# Designing a minibinder against acireductone dioxygenase

The surface this binder covers on acireductone dioxygenase from Capitella teleta combines helices, strands and loops, with hydrophobic side chains lying among charged ones. The 68-residue minibinder meets it with two helices and the loop between them.

Target sequence: MVRAWYYEGSPDDHGLPNIPDPPTFLEIEQLSKLGINYFKLDACDWRKEGKLVEIMANRGYSAQDCIELSKDKTESFEEKMTVLFTEHLHIDEELRFVIDGTGYFDVRDRDERWIRIETTKGDLIVIPAGIYHRFALDKNDYIKVIRCFSEEPLWKAYNRSDPATEKMDARQKYIASTN

Starting binder: SRAQREARRFIRKIDRARAGAERYYRRYERALRRGEPPRDLFGDLYVVENLAPLFAALRERVVRRYLQ

Predicted complex (target, then binder):
Amino acid sequence: MVRAWYYEGSPDDHGLPNIPDPPTFLEIEQLSKLGINYFKLDACDWRKEGKLVEIMANRGYSAQDCIELSKDKTESFEEKMTVLFTEHLHIDEELRFVIDGTGYFDVRDRDERWIRIETTKGDLIVIPAGIYHRFALDKNDYIKVIRCFSEEPLWKAYNRSDPATEKMDARQKYIASTN
Amino acid sequence: SRAQREARRFIRKIDRARAGAERYYRRYERALRRGEPPRDLFGDLYVVENLAPLFAALRERVVRRYLQ
Repeated sequence: MVRAWYYEGSPDDHGLPNIPDPPTFLEIEQLSKLGINYFKLDACDWRKEGKLVEIMANRGYSAQDCIELSKDKTESFEEKMTVLFTEHLHIDEELRFVIDGTGYFDVRDRDERWIRIETTKGDLIVIPAGIYHRFALDKNDYIKVIRCFSEEPLWKAYNRSDPATEKMDARQKYIASTN
Repeated sequence: SRAQREARRFIRKIDRARAGAERYYRRYERALRRGEPPRDLFGDLYVVENLAPLFAALRERVVRRYLQ
């Protein structure tokens, strides 16, 4: 089952859980208020079950790919992790279905706190356009993910450090939708 | 019935997704043949699947359950 908590600790230790002591978990409904949607699927039978394509049809997605991030195999692994952990937004929502490994999707709440969402095998998460977020692997340095999208091929990241990012239409629409 | 009307609406969504999947996969195949495969933001090649058969199977299941 998906777990989420307020990130507690240094960003230098981002591969650790950085969970409060004692732990306090957020409810799925709290994530939904930020525009984040969650589905639990069977990672072993998701093709046979047809649940993923059901979600895709409902959301207007026609395409998917599969990416694998592995410290041992991924070219320029450390550079890629740095890019993914840099706080950013996208102009389109992102749908990620984890079929192996573990990944942390950190998202900003309305009070600018980091919420860490731990995704593992079977977890499907939809992160809305315009939310600031970042991604990290746990200490196992491995994830295998299905990405779903419309007919457009690539995800451009707009870093929060660029002042223009806050002014983007997708960002402003996100802020309006969450108030 | 209401269930039948909702099933027909969903079938239209499935058909749109299926058509999109066919178009996307044909473009991907052509790009591969030209030596110009699509790449992600890191420059890695995509592992792309043709989803049209999965959408077709979903469509058949919806028809069987709600319209037959």

All structures here, and all verdicts on whether binding rises or falls, are computed rather than measured. Each round changes the template, meaning the best design so far, and is compared with it.

## Round 1: F55K

Binder F55, in the second helix, rests against target V53, M56, A57 and S62. The F55K variant is thought to be far less able to bind the target. No reliable bound arrangement emerges, probably because a charged lysine suits this largely nonpolar patch poorly. The template stays.

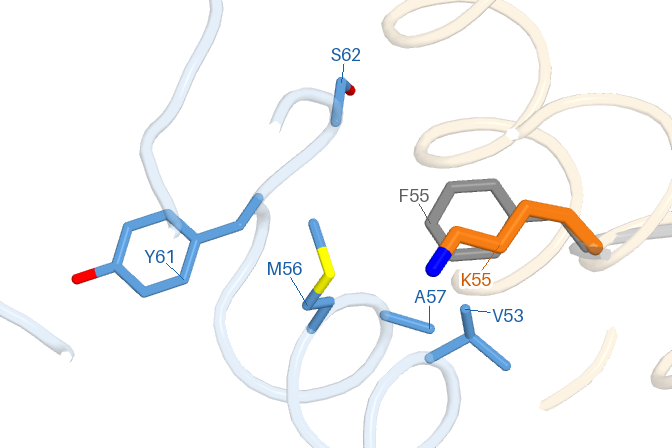
F55K beside target V53, M56, A57 and S62, with the old side chain gray, the new one orange and target residues blue. Here and below, any dashes link polar atoms that lie close in one sampled model; the description keeps to bonds found in a majority of the models.

## Round 2: I14M and F42I

Binder I14, in the first helix, grazes target A57, while F42 in the loop lies against target K80, V83 and L84. Predicted binding is greatly diminished by the pair, and neither change is kept. The binder's placement becomes uncertain. Isoleucine may lack the reach of phenylalanine, but I14M could equally be responsible.

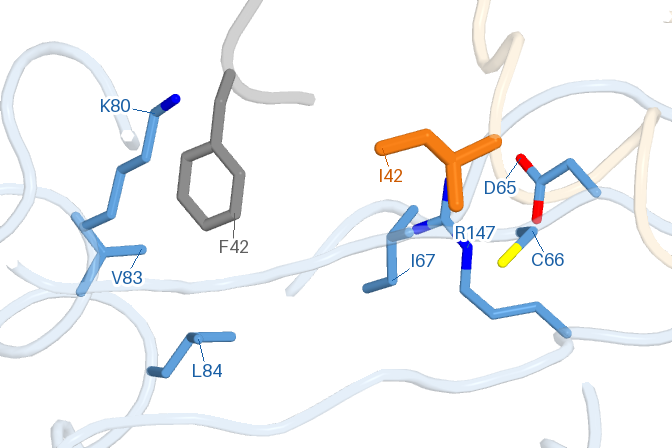
F42I near target K80, V83 and L84.

## Round 3: L58K

Binder L58, in the second helix, touches target V53 and E54. L58K is predicted to be highly detrimental to binding and is dropped. The model yields no dependable complex. Although lysine could in principle pair with target E54, the hydrophobic cover that leucine gives V53 seems to matter more.

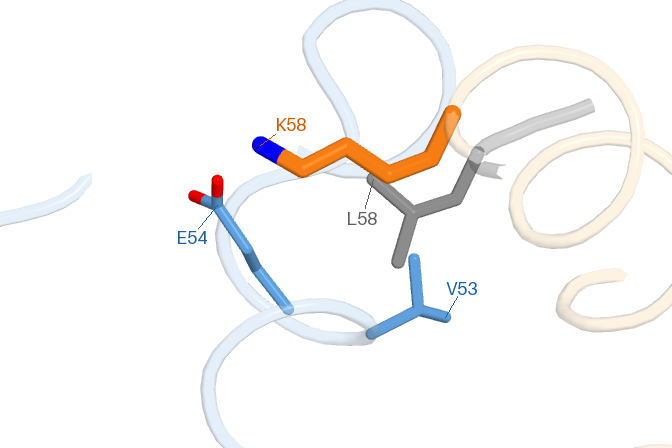
L58K next to target V53 and E54.

## Round 4: K13Y and F42W

Binder K13, in the first helix, brushes target A57 and N58, and F42 meets target K80, V83 and L84. If we introduce K13Y and F42W, we expect much looser binding, so the template stands. No trustworthy docking is found. Either new ring might be hard to accommodate, and this round cannot tell us which.

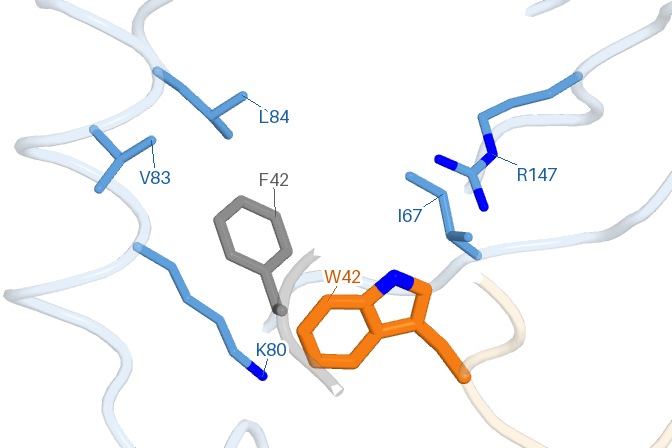
F42W near target K80, V83 and L84.

## Round 5: R16L and F55L

Binder R16, in the first helix, has only glancing contact with target S62, whereas F55 sits on the patch around target V53 and M56. Together, R16L and F55L appear to impair predicted binding severely, and both are discarded. The binder again has no well-defined position. Leucine may fill the patch less fully than an aromatic ring, though R16L clouds that reading.

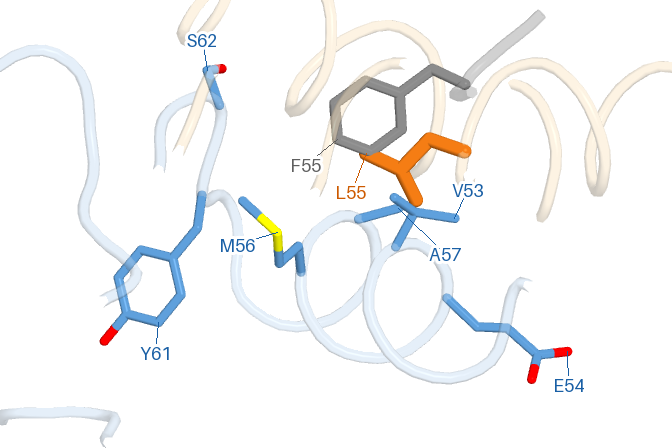
F55L facing target V53, M56, A57 and S62.

## Round 6: A21I and R39E

Binder A21, in the first helix, touches target S62, and loop residue R39 has no lasting partner. The variant with A21I and R39E is thought to be much less able to bind, and is set aside. Its complex cannot be modelled with confidence. Crowding by the branched isoleucine and the charge reversal in the loop are both possible causes.

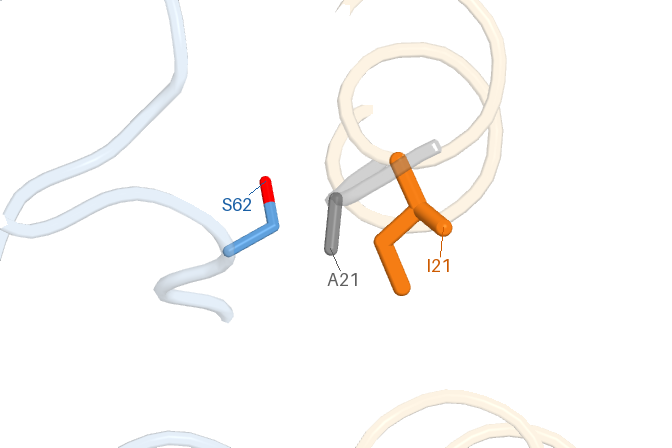
A21I beside target S62.

## Round 7: Y24W

Binder Y24, in the first helix, lies against target A63, F149 and E151. Modelled binding is enhanced by Y24W, and this variant becomes the template.

Tryptophan keeps the same partners, and its broader ring probably covers them more fully. Elsewhere, binder R27 gains a hydrogen bond to the backbone of target E151, and binder L54 comes against target R47. Since this change is made alone, the gain can be assigned to it.

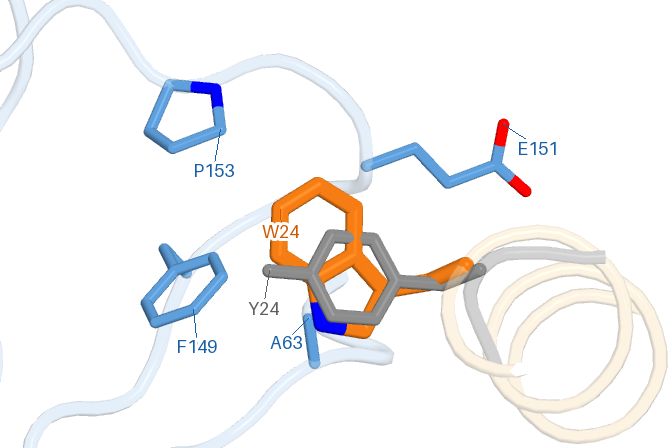
Y24W among target A63, F149, E151 and P153.

## Round 8: G20V and L51I

Binder G20, in the first helix, skims target S62 and E151, while L51 in the second helix contacts target M56 and Q64. Applied together, G20V and L51I are predicted to be very harmful to binding. Neither is retained.

Valine presses on target S62 and E151, and isoleucine adds S62 and A63 to the old partners. However, binder A17 leaves target A57, and the R27 and L54 contacts just gained disappear. These branched side chains may disturb how the helices sit, so new local contacts need not mean a better fit.

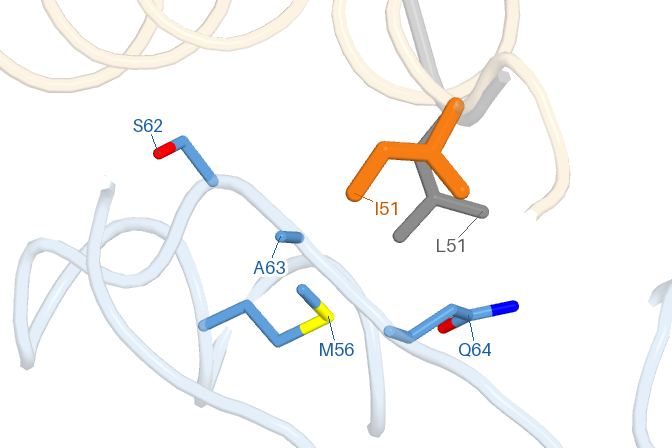
L51I alongside target M56, S62, A63 and Q64.

## Round 9: V47M

Binder V47, in the loop, forms a backbone-to-backbone hydrogen bond with target C66. With V47M, we expect far looser binding, and the template is unchanged. No convincing bound structure results. Methionine has the same backbone groups, so the contact alone does not explain this. Valine's preference for an extended conformation may help line up the bond.

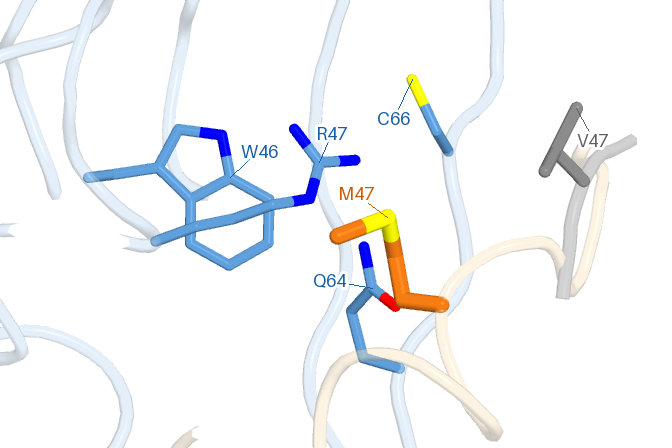
V47M near target W46, R47, Q64 and C66.

## Round 10: R27L and L51R

Binder R27 hydrogen-bonds to the backbone of target E151, and L51 nestles against target M56 and Q64. R27L with L51R appears to impair binding in the model, so the pair is not adopted.

L27 has no steady partner. R51 hydrogen-bonds to target Q64 and the backbone of target R47, but leaves M56 and brings its positive charge close to that of R47. Binder Y46 gains contact with target P153, while binder L54 loses target R47. Repulsion and lost packing plausibly outweigh the new bonds, though R27L may contribute.

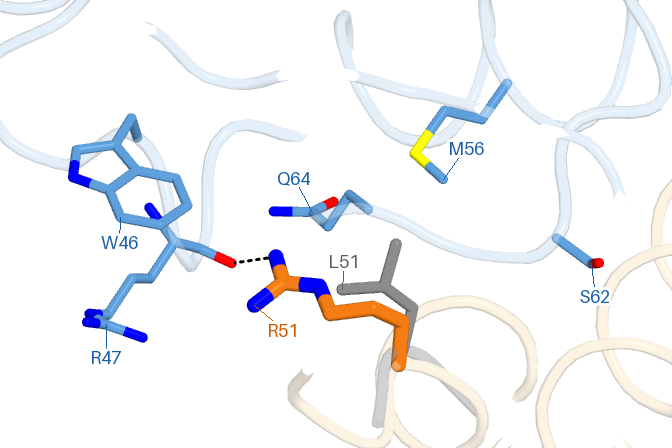
L51R among target W46, R47, M56 and Q64.

## Round 11: F42R and N50E

In the current template, binder F42 touches target L84, and N50, also in the loop, has no consistent contact. The variant with F42R and N50E is thought to be better able to bind, and it becomes the template.

R42 still lies against target L84, despite the like charge of target R147 nearby, and E50 finds no stable partner. Binder R39 now forms a salt bridge with target E75, binder D44 rests on target K80, and binder E49 meets target W46, while binder R27 loses its hydrogen bond. The loop may be better seated overall, but neither change can be credited alone.

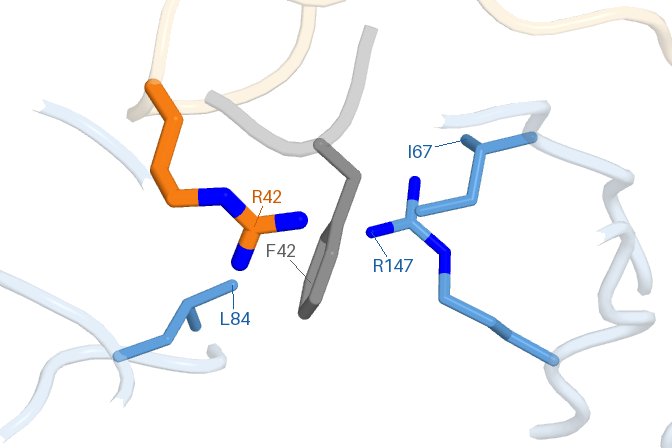
F42R near target I67, L84 and R147.

## Round 12: A17H

Binder A17, in the first helix, sits against target A57 and S62. Predicted binding is sharply diminished by A17H, which is rejected. Histidine hydrogen-bonds to target S62 and its backbone and touches A63, but the binder adopts a different pose. The ring probably cannot fit where the methyl group did.

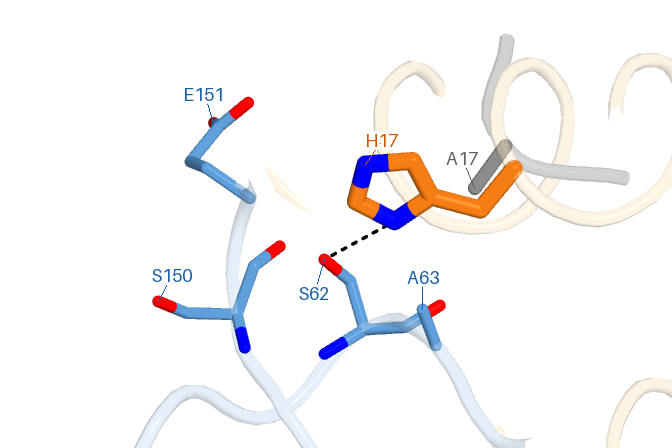
A17H beside target S62 and A63.

## Round 13: Y46W and F55Y

Binder Y46, in the loop, leans on target D65, and F55 now covers target V53 and M56. The combination of Y46W and F55Y is predicted to be detrimental to binding, and the template stays.

The new tryptophan hydrogen-bonds to target D65 and reaches W155. The tyrosine adds contact with target A57 and hydrogen bonds to the backbone at M56 and Y61. Yet the binder shifts. Its first helix gains contacts with target N58 and S62, but binder R23 and R39 lose their salt bridges, and binder W24 loses a hydrogen bond to the backbone of target Q64. The new bonds seem not to repay these losses.

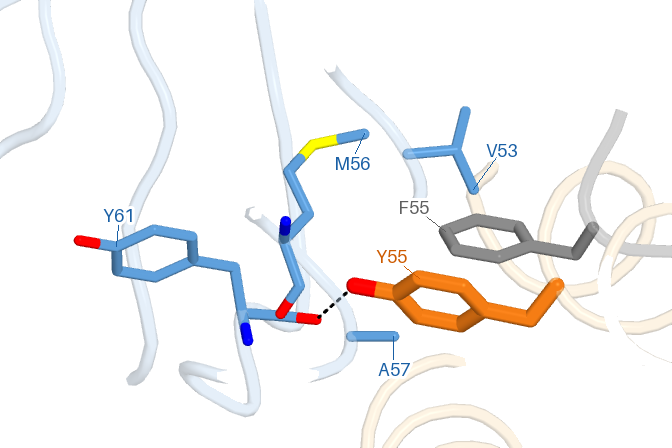
F55Y facing target V53, M56, A57 and Y61.

## Round 14: G20F and R42Q

Binder G20 lightly touches target S62 and E151, and R42 lies against target L84, close to R147. If we introduce G20F and R42Q, the prediction is much looser binding, so both are dropped.

F20 contacts target S62, S150 and E151, while Q42 trades L84 for a backbone hydrogen bond to target K80. Binder L51 and F55 gain some packing, but the W24 hydrogen bond, the R39 salt bridge and the packing of binder E49 against target R47 are lost. Bulk at position 20 is a suspect, as in round 8, although neither round isolates it.

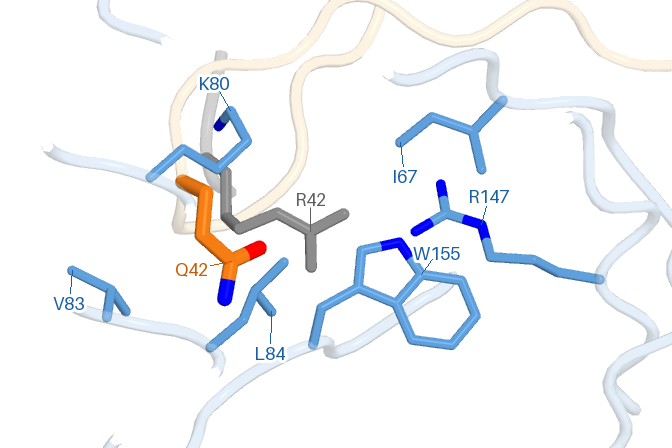
R42Q near target K80, V83, L84 and R147.

## Round 15: F55A

Binder F55 covers target V53 and M56. F55A appears to impair computed binding drastically and is not kept. No credible complex is obtained. Alanine adds no charge, so losing the ring's hydrophobic packing is the likely cause, which also fits the earlier lysine and leucine variants.

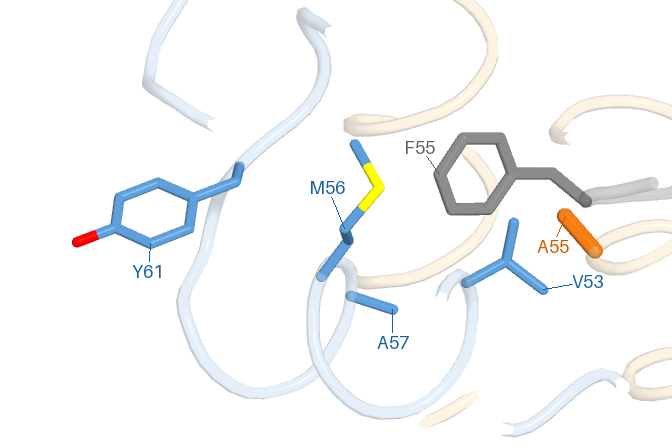
F55A opposite target V53, M56, A57 and Y61.

## What this target wants

The best design, from round 11, carries Y24W, F42R and N50E. It is predicted to bind far better than the starting binder, with a confidently modelled interface.

Final binder: SRAQREARRFIRKIDRARAGAERWYRRYERALRRGEPPRDLRGDLYVVEELAPLFAALRERVVRRYLQ

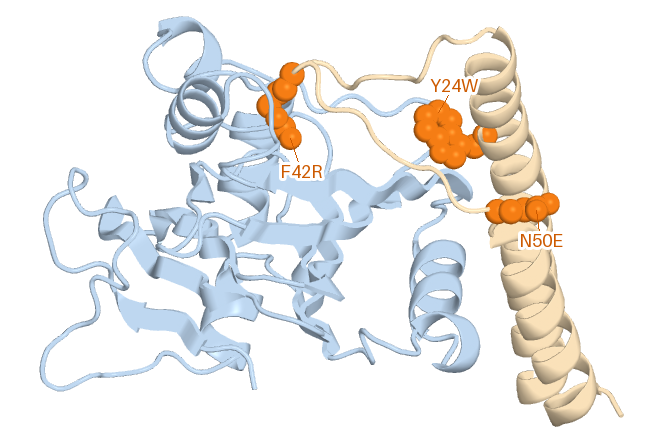
The whole final complex, with the target pale blue, the binder pale orange and the side chains that differ from the start as orange spheres.

The predictions favor hydrophobic binder residues L51, L54, F55 and L58 over the target surface around W46, V53 and M56. No replacement tried for F55 helps, and lysine at 55 or 58 is especially costly.

On the binder's first helix, they favor tryptophan at 24, against target A63 and F149, and small alanine at 17. Keeping G20 and A21 small also looks prudent, though these were only changed in pairs. Binder F10 rests on target E54, A57 and N58, and binder R23 pairs with target E151, but neither was varied.

In the binder's loop, the predictions favor V47 for backbone pairing with target C66, and R42 together with E50. Binder R39, D40, D44 and E49 form salt bridges with target E75, R147, K80 and R47, respectively. Above all, the models advise against charging or shrinking the hydrophobic core of the interface, and against adding bulk that wins a local contact but displaces the rest of the binder.